Nanobody mutations against a HARE-type helix-turn-helix protein

The surface our nanobody covered ran from a pair of helices, across neighboring strands, to a loop. It belonged to an HTH HARE-type domain-containing protein from Rhodothermales, of which our sequence may be a single domain. Every structure and binding outcome here came from a computer prediction, and none was measured.

The target: MTRYTSLTDRAVRAAAVLDAERTGTTTTLDVKRELRDRGYWATQGDVSRRLARIASGEGWPWWGMGRFRLYGVPARGQRGPAVASRAALVN

The starting nanobody: QVQLQESGGGLVQAGGSLRLSCVASGRTDILYYMVWFRQAPGKERKFVAAIYDGDTAYAESVKGRFTISRDNAKNTVHLQMNSLKPEDTAVYYCHSKNKYTRDHYWGKGTQVTVSS

Predicted starting complex, target first:
């Protein structure tokens, strides 16, 4: 049984921050996956529009064209230019 | 399950070129986009370039000089690096994700050194 929750910008932002913890970056596809795993009704288009709005309003840099965008997500508790170079070391 | 291996690094003079390769092996059908990151000594790892389904993205510092491309027949992604500068000196890593889980895959890195 699948119960879906209506998507919000707050949920999109939280998913982006969570996904970006290891690399400092996330994508629309990664955020959509995270949201669907949490039970939200998340379409590619809706997630894309919300991420673009969040990034514009909070100064997250992004790179790419068309359907692929990679967003830099600032460290937790900060607003401003993202630290897109944050990375996880693989052990 | 999945292994990524970089190659093509080395020592080159400023203004020169190098071509990096990232070969994916194992269950490559579960892989997503491919990303190059780089890490200079004492600095955080930074985004360089990415490719997904024909679409590409570049960090501003490399745009116009670096080109990412994909050879689907060989499960290989290339990073052509032209007009190299000493500031490009770093270990270059390729990275991908499992499109069905949250698993991350990284190569071991390849050293690029650009001398004046």
């Amino acid at each position: 049984m699948t119960r879906y929750t209506s998507l919000t910008d707050r949920a999109v932002r939280a998913a982006a921050v969570l996904d970006a913890e290891r690399t400092g970056t996330t994508t629309t596809l990664d955020v959509k996956r995270e949201l669907r795993d949490r039970g939200y009704w998340a379409t590619q288009g809706d997630v894309s529009r919300r991420l673009a709005r969040i990034a514009s309003g909070e100064g997250w840099p992004w790179w790419g064209m068309g359907r692929f965008r990679l967003y830099g997500v600032p460290a937790r508790g900060q607003r401003g230019p993202a630290v897109a170079s944050r990375a996880a070391l693989v052990n | 399950q999945v292994q990524l291996q970089e190659s093509g690094g080395g020592l080159v003079q400023a203004g020169g070129s190098l071509r990096l390769s990232c070969v994916a092996s194992g269950r490559t059908d579960i892989l997503y986009y491919m990303v190059w990151f780089r890490q200079a000594p004492g600095k955080e790892r930074k985004f360089v370039a990415a490719i997904y389904d024909g679409d590409t993205a570049y960090a501003e510092s490399v745009k116009g000089r670096f080109t990412i491309s994909r050879d689907n027949a060989k499960n290989t992604v290339h990073l052509q690096m032209n007009s190299l500068k000493p500031e490009d000196t770093a270990v270059y890593y390729c990275h991908s994700k499992n499109k069905y889980t949250r698993d991350h895959y990284w190569g071991k890195g390849t050293q690029v050194t650009v001398s004046s």

Numbering ran sequentially along each chain, with no antibody scheme. The target's helices presented charged residues, among them Asp19, Arg22, Asp30, Arg33, Glu34 and Asp37, along with Thr23 and Leu29. Its strands carried Thr25, Thr27, Trp63 and Leu70, and its loop Met65, Gly66 and Phe68. Initially, the nanobody's CDR3 met the charges while CDR1, CDR2 and the framework covered mostly uncharged surface. Each round made two mutations in the working design, the best one up to that point.

Round 1. When leucine in place of Tyr52 and glutamine in place of Ala57 were introduced into CDR2, predicted binding declined sharply. The tyrosine had rested against the target's Leu29 and Phe68, and the alanine against Trp63. The variant could not be placed reliably, so I could only infer that losing a ring, or crowding Trp63 with a longer polar chain, was costly. We kept the starting design.

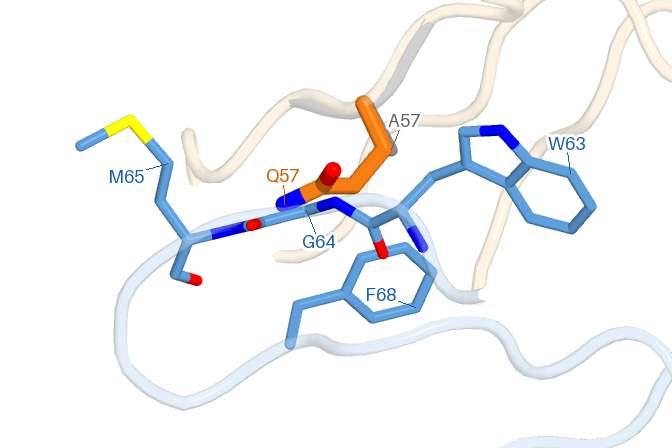
Glutamine in place of Ala57, laid onto the earlier pose near Trp63 and Met65, with the old side chain gray, the new one orange and target residues blue. Here and below, any dashes link polar atoms that lie close in one sampled model; the text goes by what most predictions agree on, which may be fewer bonds.

Round 2. With tryptophan in place of both Tyr58 in CDR2 and His104 in CDR3, the variant came out behind the working design in the prediction. The tyrosine had only grazed the target's Trp63, while the histidine lay against Arg22. No dependable pose emerged to show whether either larger ring was too bulky, and both were dropped.

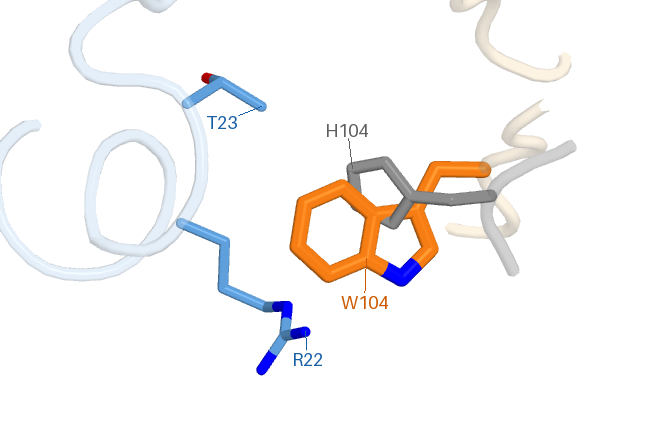
Tryptophan in place of His104, with the target's Arg22 and Thr23.

Round 3. For the variant with leucine in place of both Ala57 and Arg102, predicted affinity decreased steeply. The arginine, in CDR3, had formed salt bridges with the target's Glu34 and Asp37, which leucine cannot do, and the other leucine added bulk beside Trp63. Either could have mattered, but the pose was too uncertain to tell. Neither was kept.

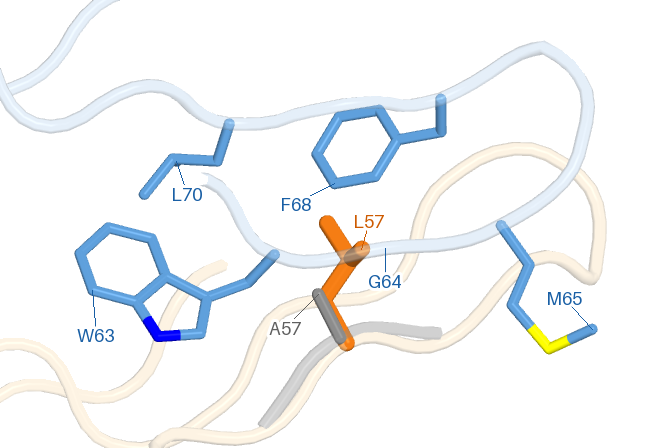
Leucine in place of Ala57, laid onto the earlier pose near the target's Trp63, Met65 and Leu70.

Round 4. After we put serine in place of Tyr33 and tyrosine in place of Asp55, predicted affinity was much higher. In CDR1, the serine gave up the old ring's contacts with the target's Thr27 and Phe68 and its hydrogen bond to Asp30. In CDR2, the new tyrosine lay across Met65 and Gly66, which the aspartate had scarcely reached. A ring plausibly suited that nonpolar patch better than a charge. But the pose also shifted, bringing the framework's Phe47 against the target's Thr25, so neither mutation could take sole credit. This became the working design.

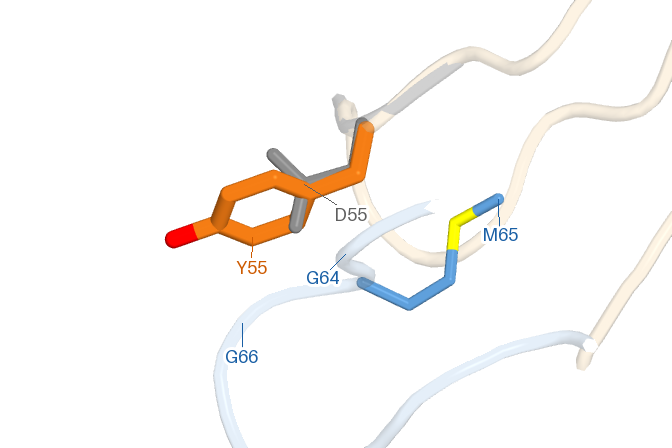
Tyrosine in place of Asp55 beside the target's Met65 and Gly66, with the old binder laid onto the new pose.

Round 5. We assessed methionine in place of Tyr52 with leucine in place of Arg102, and the computed verdict was a loss. Methionine kept the contacts that the tyrosine now made with the target's Met65 and Phe68. Leucine touched Asp30 and Arg33 but forfeited the salt bridges to Glu34 and Asp37, which seemed the likelier cost. We left both behind.

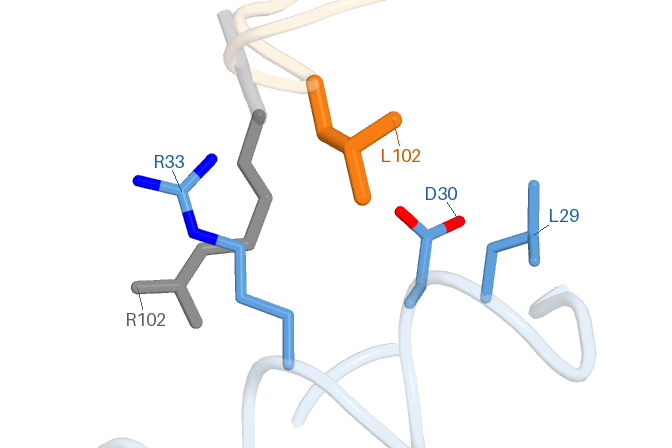
Leucine in place of Arg102 near the target's Asp30 and Arg33, with the old binder laid onto the new pose.

Round 6. When phenylalanine went in place of both Tyr52 and Tyr55, predicted binding held about steady. The first ring still met the target's Met65 and Phe68, and the second Met65 and Gly66. Apparently the hydroxyl groups contributed little. With nothing gained, the working design kept its tyrosines.

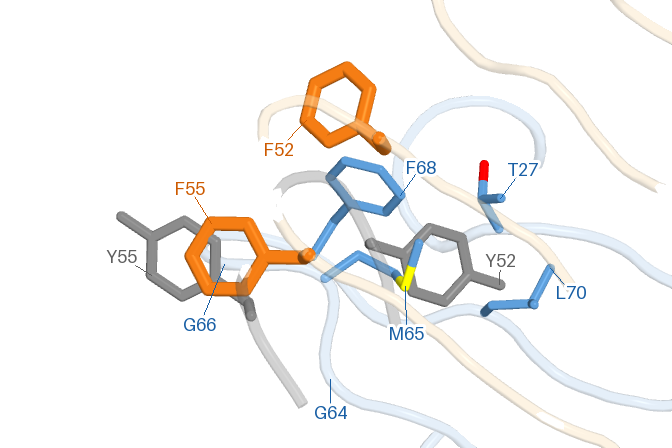
Phenylalanine in place of Tyr52 and Tyr55, with the target's Met65, Gly66 and Phe68.

Round 7. Leucine in place of Ala59, tested with phenylalanine in place of His104, finished behind the working design in the prediction. The alanine, in CDR2, had brushed the target's Trp63, and leucine found no lasting contact. Phenylalanine stayed against Arg22, but the pose shifted and the binder's Lys97 came close to that arginine. Repulsion between the two positive charges may explain the decline. Neither mutation went forward.

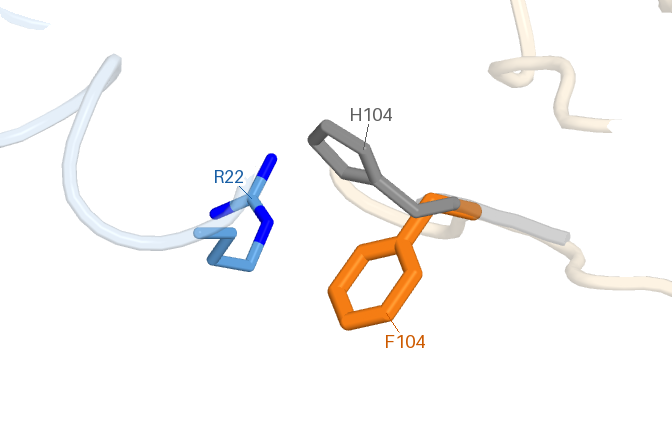
Phenylalanine in place of His104 beside the target's Arg22, with the old binder laid onto the new pose.

Round 8. The variant with leucine in place of both Tyr55 and Ala57 showed a large decrease in predicted affinity. It removed the ring from the target's Met65 and Gly66 and again enlarged the side chain facing Trp63. Without a trustworthy pose I could not separate the two, though greasiness alone seemed insufficient here. The working design stood.

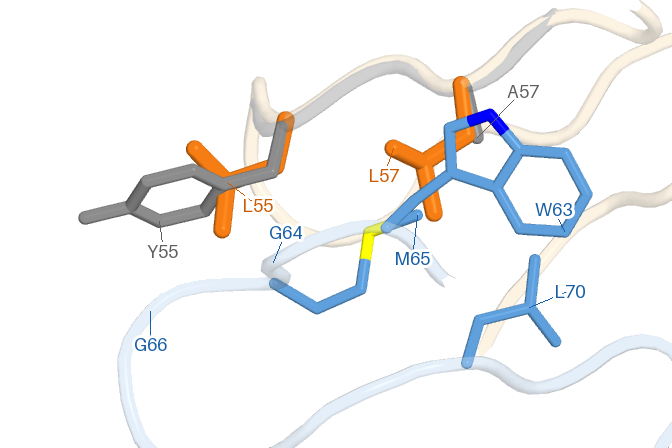
Leucine in place of Tyr55 and Ala57, laid onto the earlier pose near the target's Trp63, Met65 and Gly66.

Round 9. After tryptophan in place of Tyr52 and leucine in place of Arg102, predicted affinity was far lower. The nanobody adopted a different pose. Position 52 left the target's Met65 and Phe68 for Pro61, Gly72, Val73 and Pro74, while position 102 left its acidic partners for Asn91. A larger ring and the missing salt bridges may together have undone the original fit. We discarded the pair.

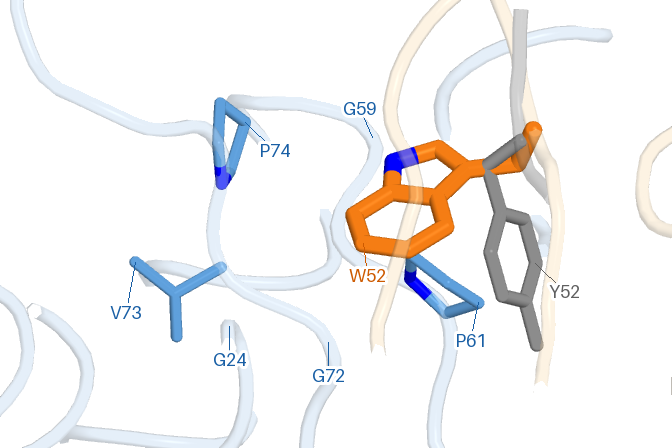
Tryptophan in place of Tyr52 near the target's Pro61, Val73 and Pro74, with the old binder laid onto the new pose.

Round 10. We tried lysine in place of both Tyr55 and His104, and the predicted verdict was a loss. Lys55 still lay along the target's Met65 and Gly66. Lys104 traded contact with Arg22 for a salt bridge to Asp19, and the binder's Lys97 settled against Asp30, but its His95 lost touch with Thr23. The new charge pair apparently did not repay the lost ring contacts, and neither lysine stayed.

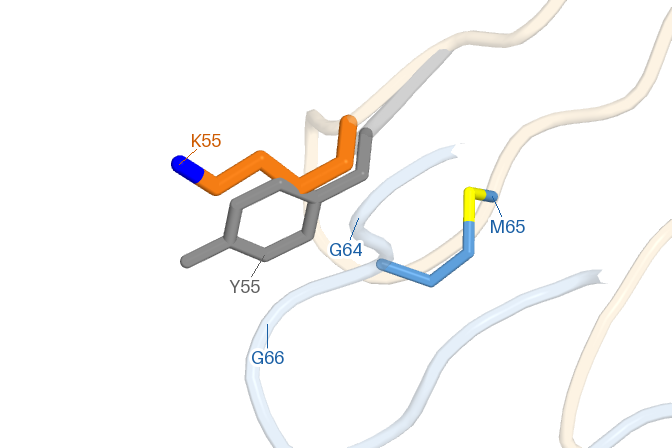
Lysine in place of Tyr55, with the target's Gly64, Met65 and Gly66.

Round 11. When phenylalanine in place of Tyr55 and serine in place of His95 were introduced, predicted binding declined. Phenylalanine preserved the contacts with the target's Met65 and Gly66, as in round 6. Suspicion therefore fell on the serine in CDR3, which seemed too short to hold Thr23 as the histidine had. The working design was unchanged.

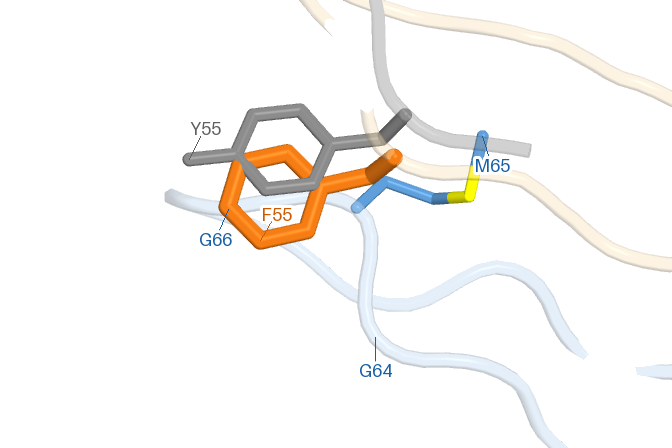
Phenylalanine in place of Tyr55, with the target's Gly64, Met65 and Gly66.

Round 12. With valine in place of Ala50 and tyrosine in place of Ala57, the variant was predicted to fall far behind the working design. These CDR2 alanines had sat at the edge of the target's Leu70 and against Trp63, respectively. Again no reliable pose appeared. Glutamine, leucine and tyrosine at position 57 had now all accompanied large losses, suggesting little room there, although none was tested alone. Both alanines stayed.

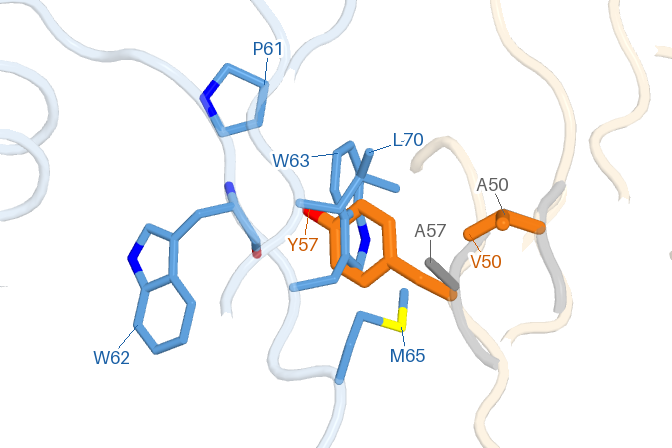
Valine in place of Ala50 and tyrosine in place of Ala57, laid onto the earlier pose near the target's Trp63 and Leu70.

Round 13. For the variant with arginine in place of Lys97 and histidine in place of Asn98, both in CDR3, predicted affinity increased. In the working pose, lysine had paired with the target's Asp30 alone. Arginine, with its broader charged head, bridged both Asp19 and Asp30, though it also approached the positive Arg33. Asparagine had skimmed Arg33, and histidine made no persistent contact. The added salt bridge was the likelier explanation, and both mutations joined the working design.

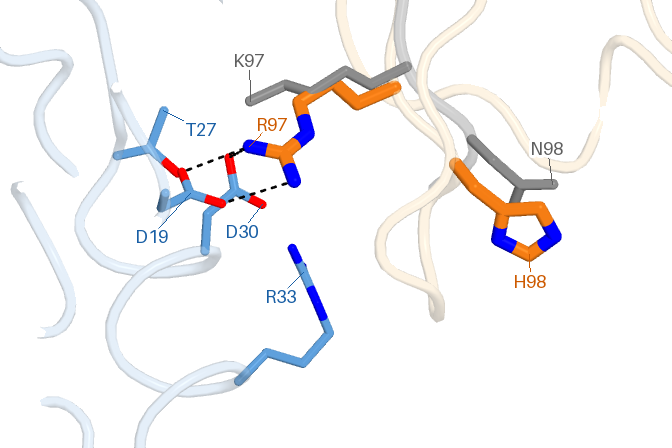
Arginine in place of Lys97 and histidine in place of Asn98, with the target's Asp19, Asp30 and Arg33.

Round 14. After lysine in place of Ile51 and isoleucine in place of Tyr55, predicted affinity was much lower. The lysine, in CDR2, lost even the old faint contact with the target's Met65. The pose shifted, taking position 55 from Met65 and Gly66 to Trp63, Gly64, Phe68 and Arg69, and bringing the binder's Tyr52 against Thr27 and Leu70. These new contacts apparently could not replace a flat ring on the loop, though the lysine may also have disturbed CDR2. We kept neither.

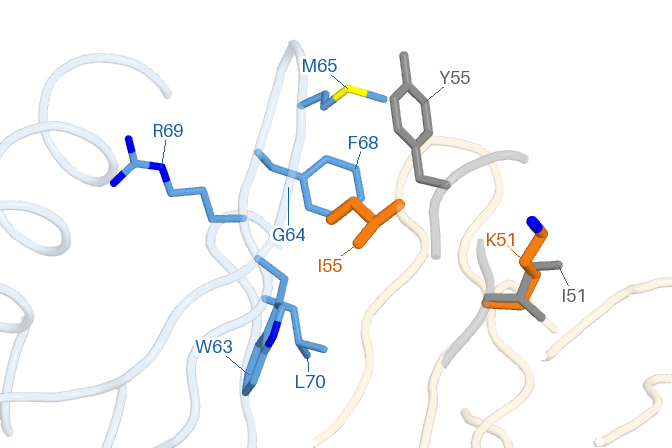
Lysine in place of Ile51 and isoleucine in place of Tyr55 near the target's Trp63, Met65 and Phe68, with the old binder laid onto the new pose.

Round 15. We assessed phenylalanine in place of Ser33 with glycine in place of Ala57, and the computed verdict was a gain. Where serine had held nothing, the ring met the target's Thr27, Phe68 and Leu70. Glycine only skimmed Trp63 and Met65. Elsewhere, the framework's Phe37 reached the target's Thr25. The binder's Arg97 hydrogen-bonded to the Thr25 backbone and moved clear of Arg33, and its Arg102 gained a backbone hydrogen bond with Arg22. Filling one space while freeing another may have let the nanobody seat more closely. The pair entered the working design.

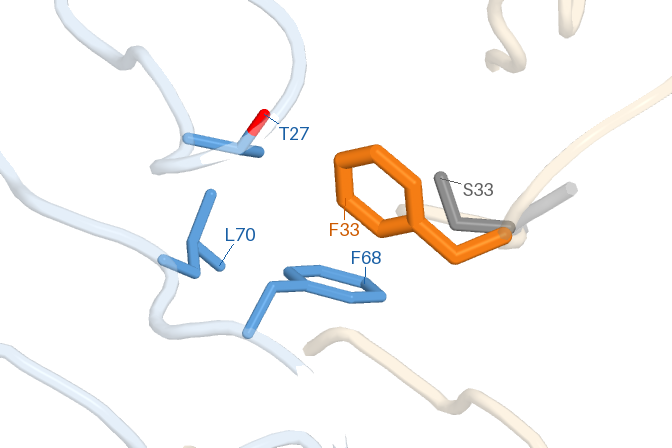
Phenylalanine in place of Ser33 among the target's Thr27, Phe68 and Leu70, with the old binder laid onto the new pose.

Round 16. When serine in place of Tyr32 and lysine in place of Phe33 were introduced into CDR1, predicted binding dropped sharply. Serine lost the tyrosine's hydrogen bond to the target's Thr27 and its contacts with Leu29 and Phe68. Lysine kept Thr27 and paired with Asp30, but gave up Phe68 and Leu70. As the pose shifted, the binder's Tyr52 left Met65 for Leu29 and Asp30, and its Ala50 met Met65, while Tyr55 lost Gly66 and Phe47 lost Thr25. A salt bridge seemed a poor exchange for two rings, and we dropped both mutations.

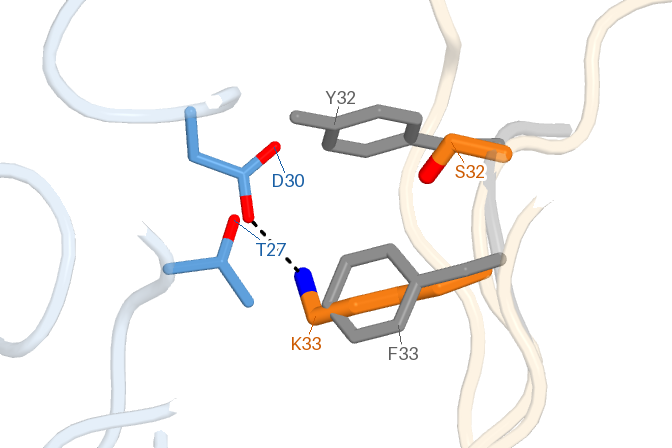
Serine in place of Tyr32 and lysine in place of Phe33 near the target's Thr27 and Asp30, with the old binder laid onto the new pose.

The best design overall came from round 15 and carried Phe33, Tyr55, Gly57, Arg97 and His98. It was predicted to bind far better than the start, with a confidently modelled interface.

Its sequence: QVQLQESGGGLVQAGGSLRLSCVASGRTDILYFMVWFRQAPGKERKFVAAIYDGYTGYAESVKGRFTISRDNAKNTVHLQMNSLKPEDTAVYYCHSRHKYTRDHYWGKGTQVTVSS

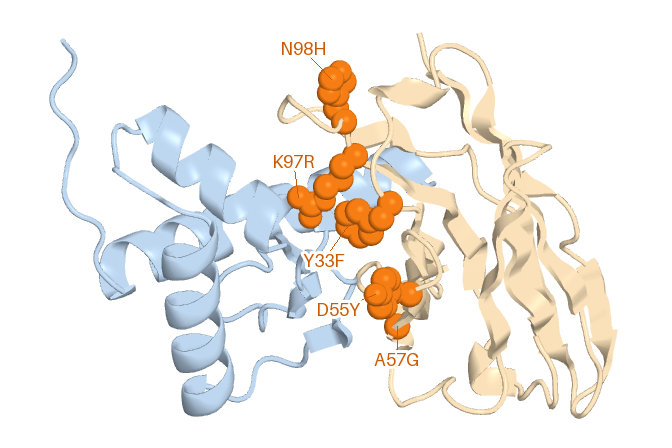
The final complex, with the target pale blue, the binder pale orange and the side chains that differ from the start as orange spheres.

So what did this target want? Bearing in mind that mutations always came in pairs, the predictions favored aromatic rings over its uncharged surface: binder positions 32 and 33 around the target's Thr27 and Phe68, and tyrosine or phenylalanine at 52 and 55 along Met65. Beside the target's Trp63, they favored alanine or glycine at 57. Against the helices, they favored arginines at 97 and 102, reaching the target's Asp19 and Asp30, and Glu34 and Asp37, respectively. Histidines at 95 and 104 covered the target's Thr23 and Arg22, while the framework's Phe37, Phe47 and Trp106 completed the interface. The things to avoid, by these predictions, were bulk at 57, tryptophan at 52, nonaromatic side chains at 52 or 55, replacing either histidine or the charge at 102, and giving up rings to gain a salt bridge.